Changing a nanobody against (R)-2-hydroxyglutarate dehydrogenase

The target was (R)-2-hydroxyglutarate dehydrogenase (hgdH) from Acidaminococcus fermentans.

Target sequence: MKVLCYGVRDVELPIFEACNKEFGYDIKCVPDYLNTKETAEMAAGFDAVILRGNCFANKQNLDIYKKLGVKYILTRTAGTDHIDKEYAKELGFPMAFVPRYSPNAIAELAVTQAMMLLRHTAYTTSRTAKKNFKVDAFMFSKEVRNCTVGVVGLGRIGRVAAQIFHGMGATVIGEDVFEIKGIEDYCTQVSLDEVLEKSDIITIHAPYIKENGAVVTRDFLKKMKDGAILVNCARGQLVDTEAVIEAVESGKLGGYGCDVLDGEASVFGKDLEGQKLENPLFEKLVDLYPRVLITPHLGSYTDEAVKNMVEVSYQNLKDLAETGDCPNKIK

Starting nanobody, numbered sequentially: QLQLVESGGGLVQPGGSLRLSCAASGFTFSSYAMAWVRQPHGKGLEYIATISWSGSRTYYSDSVKGRFTISRDNAKNTLYLQMNSLKPEDTAMYYCARTIYVDSGLTYDYKGQGTQVTVSS

Here is the predicted structure of the unmutated complex.
């Protein structure tokens, strides 16, 4: 089985090779994304492809894959919107994805951003990087053990974030649209209003559901404690970006951290140093550093997350090739 | 055994009101987010409203926002839909649905038999 893997970074290559020992595929890893006719034609002589989120399995590229004899389309992502699923089914492509790869990777990044905002480490280290070692009043911090931390969304990732903050000594409360069993040792499940009223730090781990819209609205922010910290490492659409900017500017939010932005494709993955950003809201967010921290969708860029993405993709291919089905089949 | 039993449908004139009820049994109702969906004759299911386990969060489709109110009584294992300012396009079979998480969001794993709502002059 010959497998072409797109969007592979040099640091990921050893993981692809190590995971393949159990499967024995003939793999080729390229740094290119599936985004042009030329990169689609790279699949000549391959039986399967493994995509990333910046790969576009549109009608043109799917037609090329069909002509080339590509049979299986895998994506090492939880999102599948980069694949024209309806057209791929019409052409007869079996497809599979990776629904979960490391809740710890995402939760840890959210905790990291929250702690950097709480302890003012971005502010302080940016000054010491310029040889300014003066201590000032903005560096004075509340210890997390004296904080209430609110977790919005108590799925796999939210529960890991709650466990970490509990282990740090915080009082942890959480909210979810379902009653979540088995969390009582590290988290008290409460209403959303109680999370808003009591929390010094709120971290968002809810799925984006289009029918429900954004979770973090002007009303959400209005109900938060003055000077509270907000972190979103889930989905950019969960947050009204303009509302958050207003809240930071007014001091309603003491800090905002994110690993995602609604419309992030216009900036993430690009070197735009010295340039004005096209999206004026993103320009404002960058200007609010160090009260606003932005990481460029790094939540799954870890050793364990990549290992799980690759292993699950290899297993999905094996299952599809042997049986025509797999638990992670795109339907 | 899991059951969802809808009631309260009927024939009403445009501008009228109805209150739907859904009696739940066979599962821990108070732990689940619940929804109302409807199916107009000859069409697919249409999302109407969702309510969290505690009732603290509610969501509505644009077609019913401001006119319909979802609520629940966990002590009675009952879901409600208050429908005001009814229009002919609200004519449909209305279903109470239990939601579950899937990897892409929420889906419905059980619907009741439905109750017919007809809005006609």
């Amino acid at each position: 089985m010959k497998v072409l893997c797109y969007g592979v970074r040099d640091v990921e290559l050893p993981i692809f090779e190590a995971c393949n020992k159990e499967f024995g595929y003939d793999i080729k890893c390229v740094p290119d994304y599936l985004n042009t006719k030329e990169t689609a034609e790279m699949a000549a002589g391959f039986d399967a492809v493994i995509l990333r989120g910046n790969c576009f399995a549109n009608k043109q590229n799917l037609d090329i894959y069909k002509k080339l004899g590509v049979k299986y389309i895998l994506t090492r992502t939880a999102g599948t919107d980069h694949i024209d699923k309806e057209y791929a089914k019409e052409l007869g492509f079996p497809m599979a994805f990776v629904p979960r790869y490391s809740p710890n990777a995402i939760a840890e990044l959210a905790v990291t951003q929250a702690m950097m905002l709480l302890r003012h480490t971005a502010y302080t280290t940016s000054r010491t990087a310029k040889k300014n070692f003066k201590v000032d009043a903005f560096m004075f911090s509340k210890e997390v053990r004296n904080c209430t931390v609110g977790v919005v969304g108590l799925g796999r990732i939210g529960r890991v974030a709650a466990q970490i903050f509990h282990g740090m000594g915080a009082t942890v409360i959480g909210e979810d649209v379902f009653e979540i069993k088995g969390i009582e040792d590290y988290c008290t499940q409460v209403s959303l209003d109680e999370v808003l009223e009591k929390s010094d730090i709120i971290t968002i781990h809810a799925p984006y559901i289009k029918e429900n819209g954004a979770v973090v609205t002007r009303d959400f922010l209005k109900k938060m404690k003055d000077g509270a910290i907000l972190v979103n490492c889930a989905r950019g659409q969960l947050v009204d970006t303009e509302a958050v900017i207003e809240a930071v500017e007014s001091g309603k939010l003491g800090g905002y951290g994110c690993d995602v932005l609604d419309g992030e494709a216009s900036v993430f993955g690009k070197d735009l140093e010295g340039q004005k950003l096209e999206n004026p809201l993103f320009e404002k967010l960058v200007d609010l550093y160090p009260r606003v921290l932005i990481t460029p969708h790094l939540g799954s860029y870890t050793d364990e997350a990549v290992k799980n993405m690759v292993e699950v993709s290899y297993q999905n291919l094996k299952d599809l090739a042997e049986t025509g089905d797999c638990p992670n089949k795109i339907k | 055994q899991l059951q969802l039993v809808e009631s309260g449908g009927g024939l009403v004139q445009p501008g009228g009101s109805l209150r739907l009820s859904c009696a739940a049994s066979g599962f821990t109702f108070s732990s689940y987010a619940m929804a109302w969906v409807r199916q107009p004759h000859g069409k697919g299911l249409e999302y109407i409203a969702t309510i969290s386990w505690s009732g603290s969060r509610t969501y509505y489709s644009d077609s019913v926002k401001g006119r319909f109110t979802i609520s629940r009584d966990n002590a009675k294992n009952t879901l409600y839909l208050q429908m005001n300012s009814l229009k002919p396009e609200d004519t449909a079979m209305y279903y109470c649905a239990r939601t579950i998480y899937v990897d892409s969001g929420l889906t419905y794993d059980y619907k009741g038999q439905g109750t017919q709502v007809t809005v006609s002059s």

All binding outcomes were computed from predicted structures, and neither was measured.

The first variant combined W to Y at position 53, R to T at 57 and L to R at 106. In this binder, these substitutions greatly reduced predicted binding. Originally, W53 lay against target residues 176 to 179, R57 formed a salt bridge with target E175, and L106 rested on target F178 and I209. The variant could not be placed reliably, so its contacts were unknown. The starting design remained the template, the best design so far.

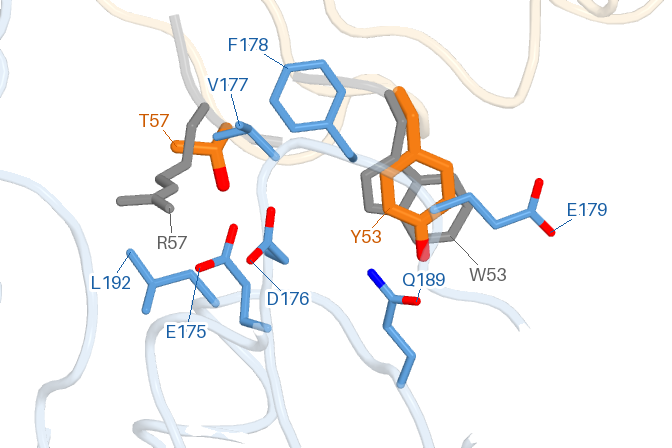
W to Y at 53 and R to T at 57 near target E175 to E179, with old side chains gray, new ones orange and target residues blue. Each close-up shows one of several predicted models, with close polar atoms joined by dashes; the text follows the consensus of the predictions, so the two can differ.

Pairing W to Y at position 53 with L to K at 106 left the binder holding far less tightly in the prediction. Again no reliable arrangement emerged, and the template was kept. Both variants had put a positive charge where leucine met hydrophobic target residues, a plausible cause, although they also shared Y53.

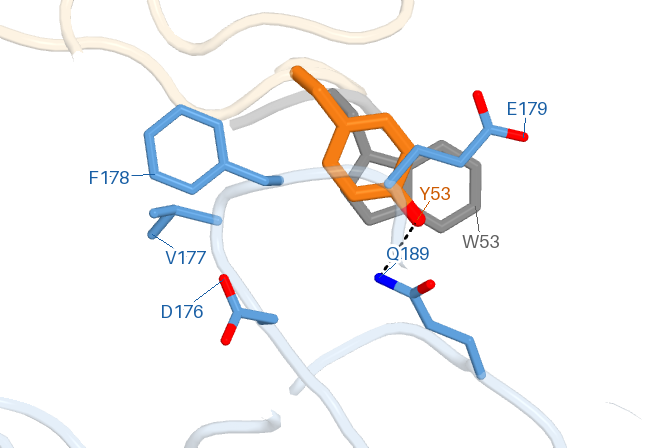
W to Y at 53 beside target D176 to E179 and Q189.

With W to Y at position 53, Y to F at 59 and V to E at 102, the modelled grip tightened. Y53 lost a hydrogen bond to the backbone of target D176 but kept its backbone pairing with V177. F59 added nonpolar contact with target V177, while position 102 made no lasting contact before or after. This variant became the template. Since Y53 was tolerated here, the charge at 106 was the likelier cause of the earlier losses.

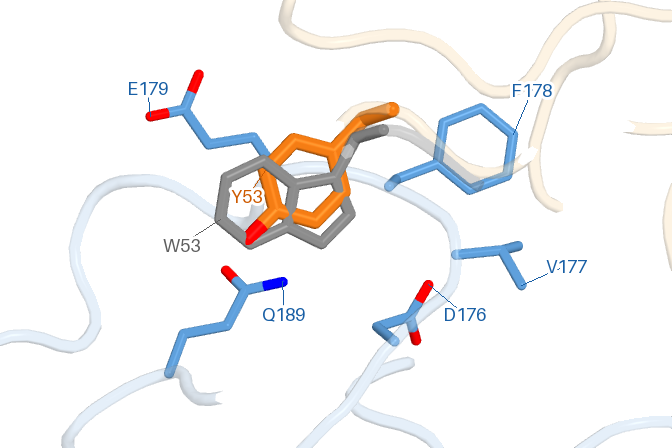
W to Y at 53 with target V177, F178 and E179.

When F to W at position 59, S to E at 104 and L to Y at 106 were introduced, predicted binding was essentially unchanged. W59 kept the same partners, E104 formed a salt bridge with target R235, and Y106 reached target V177 and P207 as well as F178 and I209. The added contacts brought no net benefit, and the template stayed.

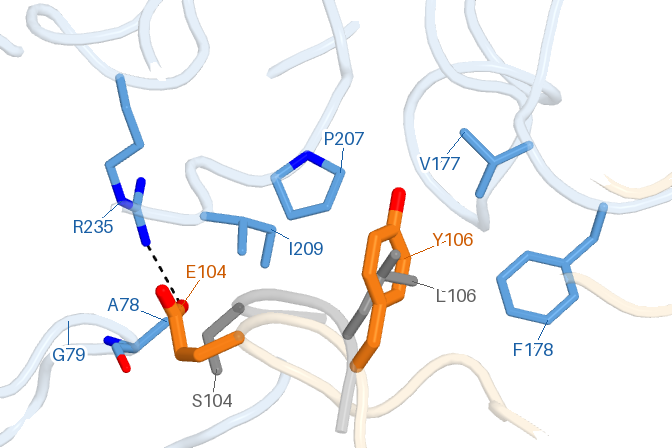
L to Y at 106 and S to E at 104 near target F178, I209 and R235.

In the same template, Y to R at position 101 with E to T at 102 boosted predicted binding. Y101 had hydrogen-bonded to target D176, whereas R101 formed a salt bridge with it and still lay against F178. Position 102 again had no steady partner, so pairing opposite charges was the likely source of the gain. Both substitutions were carried forward.

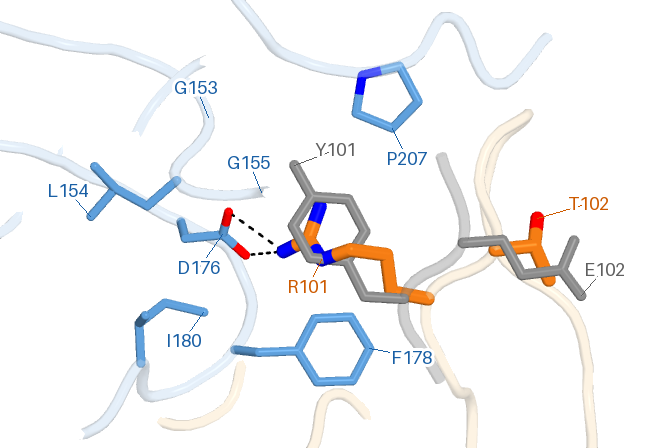
Y to R at 101 and E to T at 102 near target G155, D176 and F178.

The combination of S to Y at position 30, Y to W at 53 and F to L at 59 was expected to bind far less tightly. Y30 leaned on target E179 and W53 regained its hydrogen bond to target D176, but L59 no longer reached target V177. Losing that aromatic contact may have mattered, though the contacts did not explain so large a drop. The variant was set aside.

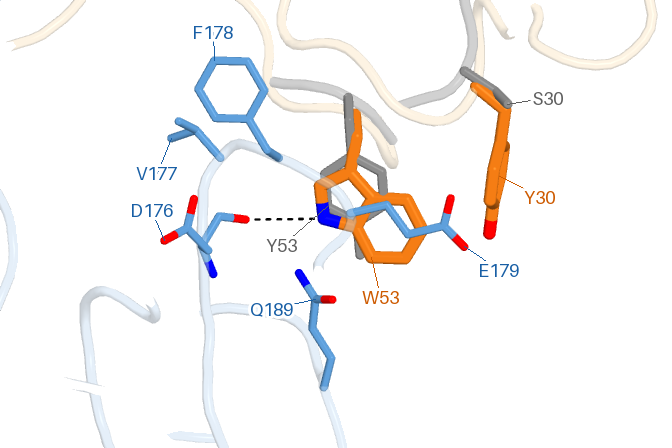
Y to W at 53 and S to Y at 30 beside target D176 to E179.

With S to Y at position 31, S to E at 104 and L to W at 106, the computed grip loosened sharply. Y31 kept the backbone pairing with target E179 but lost serine's additional hydrogen bond to it. E104 again paired with target R235, W106 spread onto target V177 and N212, and binder A33 lost contact with V177. Because E104 had been tolerated earlier, the bulkier residues at 31 and 106 were the stronger suspects. The template was retained.

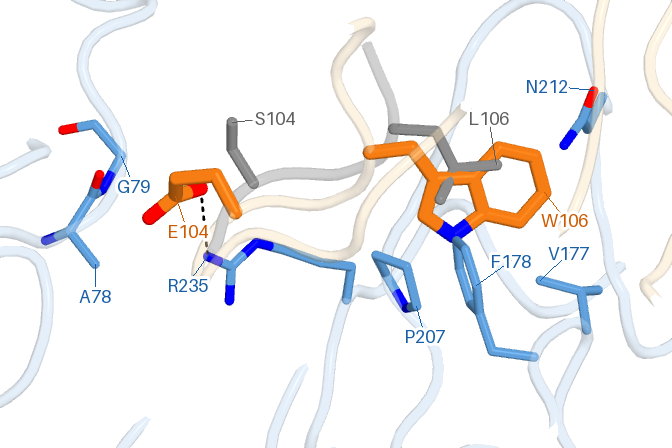
L to W at 106 and S to E at 104 near target V177, F178, N212 and R235.

When R to Y at position 101 and L to I at 106 were introduced, predicted binding weakened. I106 touched the same target residues as leucine, while Y101 replaced the salt bridge to target D176 with a hydrogen bond. This supported the inference that a positive charge suited position 101, and neither substitution was kept.

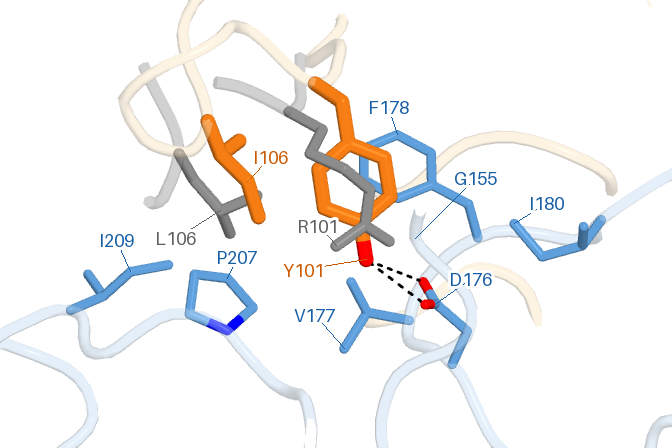
R to Y at 101 and L to I at 106 near target D176, F178 and I209.

In the next variant, S to H at position 30, T to K at 99 and R to V at 101 reduced predicted binding. H30 gained a hydrogen bond to target E179, and K99, like threonine, only grazed target F178. V101 still touched F178 but could not pair with target D176, probably the main cost. The template stood.

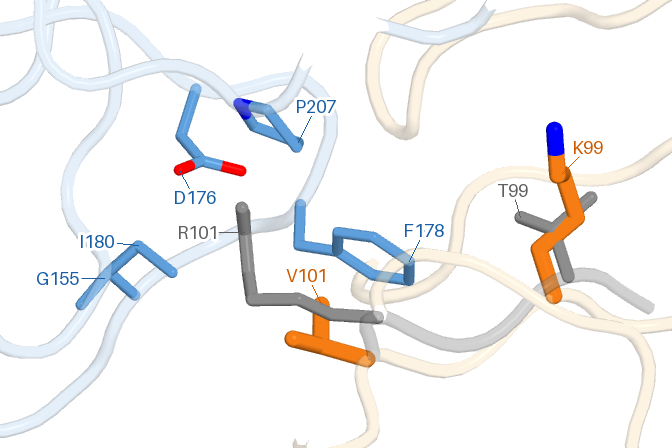
R to V at 101 and T to K at 99 near target D176 and F178.

Together, T to M at position 50, F to W at 59, S to E at 104 and L to Y at 106 were predicted to make binding slightly tighter. M50 made a new contact with target V177, W59 kept its partners, and Y106 covered target V177, F178, P207 and I209. Binder T99 settled against F178, while E104 only brushed target T80 and F97. Fuller hydrophobic packing may have helped, although three of these substitutions had together been neutral in an earlier template. All four were carried forward.

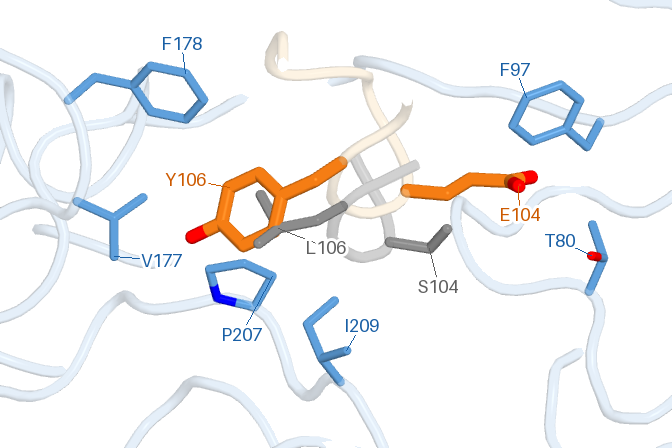
L to Y at 106 and S to E at 104 near target T80, F97, F178 and I209.

With T to D at position 28, T to V at 99 and D to P at 103, the modelled grip tightened. Position 28, previously without a steady partner, gained a salt bridge to target K181, despite lying near the like charge of E179. V99 offered target F178 a wholly nonpolar surface. P103 stayed against target P99 but gave up aspartate's salt bridge to R100. No single substitution could be credited, and this variant became the template.

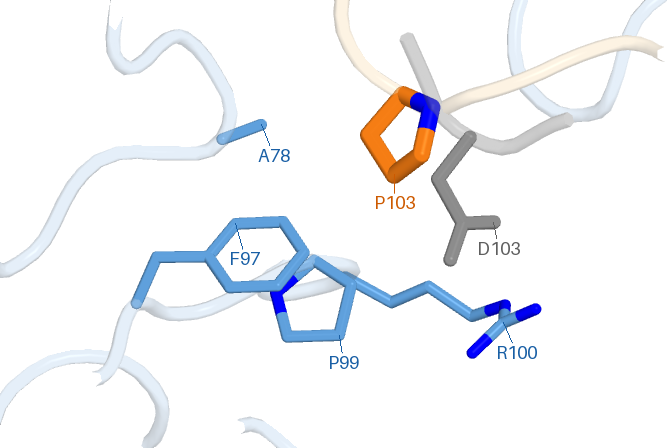
D to P at 103 near target F97, P99 and R100.

When M to T at position 50 was introduced alone, predicted binding hardly changed. The contact with target V177 disappeared, as did a hydrogen bond from binder Y47 to target N212, so neither seemed essential here. The template kept M50.

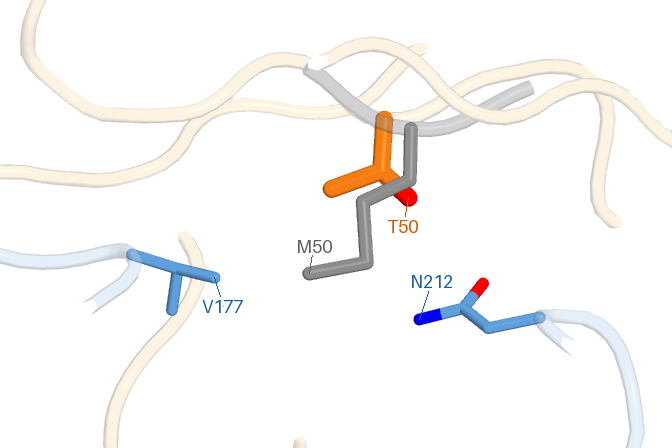
M to T at 50 near target V177 and N212.

In this binder, P to L at position 103 did not appreciably alter predicted binding. L103 touched target F97 as well as P99, and binder E104 gained a salt bridge to target R235, while binder R101 lost contact with target G155. These shifts may have been minor or may have cancelled out. P103 was retained.

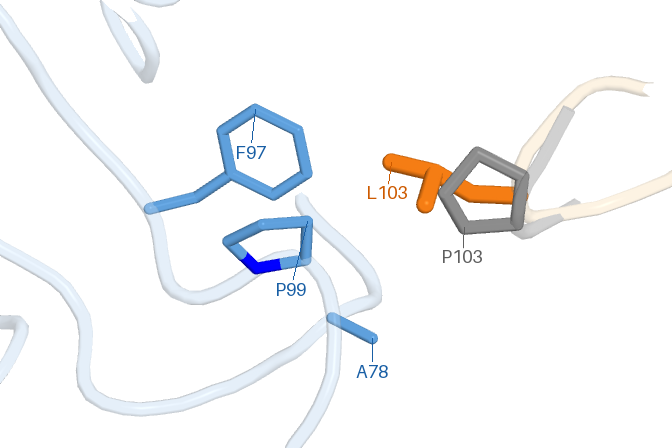
P to L at 103 near target A78, F97 and P99.

A variant with M to T at position 50, S to T at 56 and V to M at 99 was expected to bind about as tightly as the template. The two contacts lost earlier with T50 were lost again, position 56 still had no steady partner, and M99 met target F178 as valine had. Either hydrophobic side chain appeared acceptable at 99, and the template was unchanged.

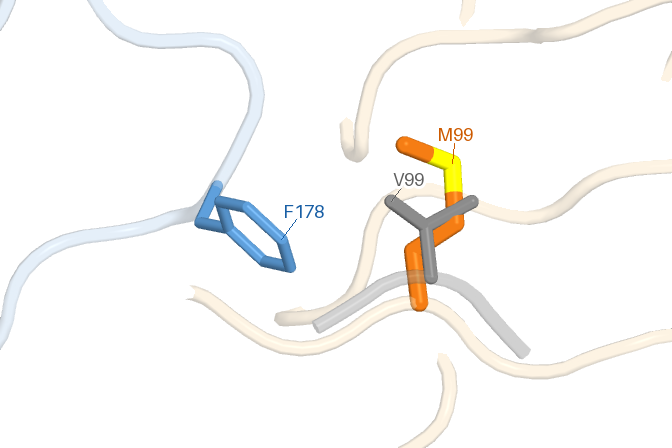
V to M at 99 beside target F178.

The best design overall carried D28, M50, Y53, W59, V99, R101, T102, P103, E104 and Y106. It was predicted to bind far better than the starting nanobody, with a confidently modelled interface.

Final sequence: QLQLVESGGGLVQPGGSLRLSCAASGFDFSSYAMAWVRQPHGKGLEYIAMISYSGSRTWYSDSVKGRFTISRDNAKNTLYLQMNSLKPEDTAMYYCARVIRTPEGYTYDYKGQGTQVTVSS

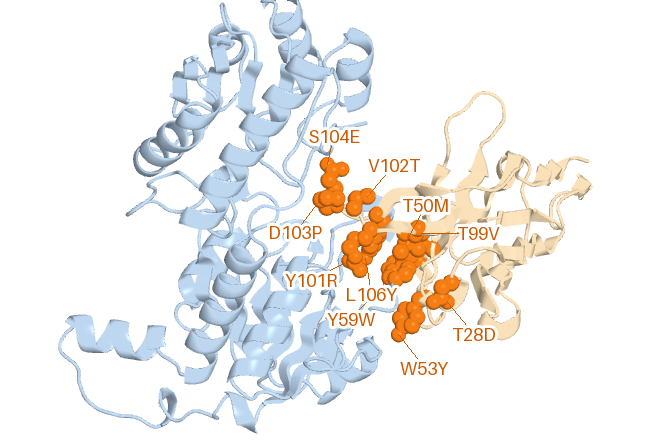
The final complex, with the target pale blue, the binder pale orange and side chains that differ from the start as orange spheres.

The predictions favored a binder that surrounded target V177 and F178 with hydrophobic surface and matched the charges on either side. On the binder, that meant an aromatic residue at 59, valine or methionine at 99, and leucine or tyrosine at 106, alongside Y32 and A33. Binder S31 and Y53 paired with the target backbone. Arginine at 101, facing target D176, had the most consistent support, though it was never changed alone. Binder R57 and D28 supplied further salt bridges to target E175 and K181, while positions 50 and 103 tolerated the alternatives tried.

The predictions disfavored variants that removed R101 or put a positive charge at 106. Less certainly, since the substitutions came in groups, they argued against tyrosine at 30 or 31, leucine at 59 and tryptophan at 106. Extra contacts, including a salt bridge to target R235, did not in themselves signal better predicted binding.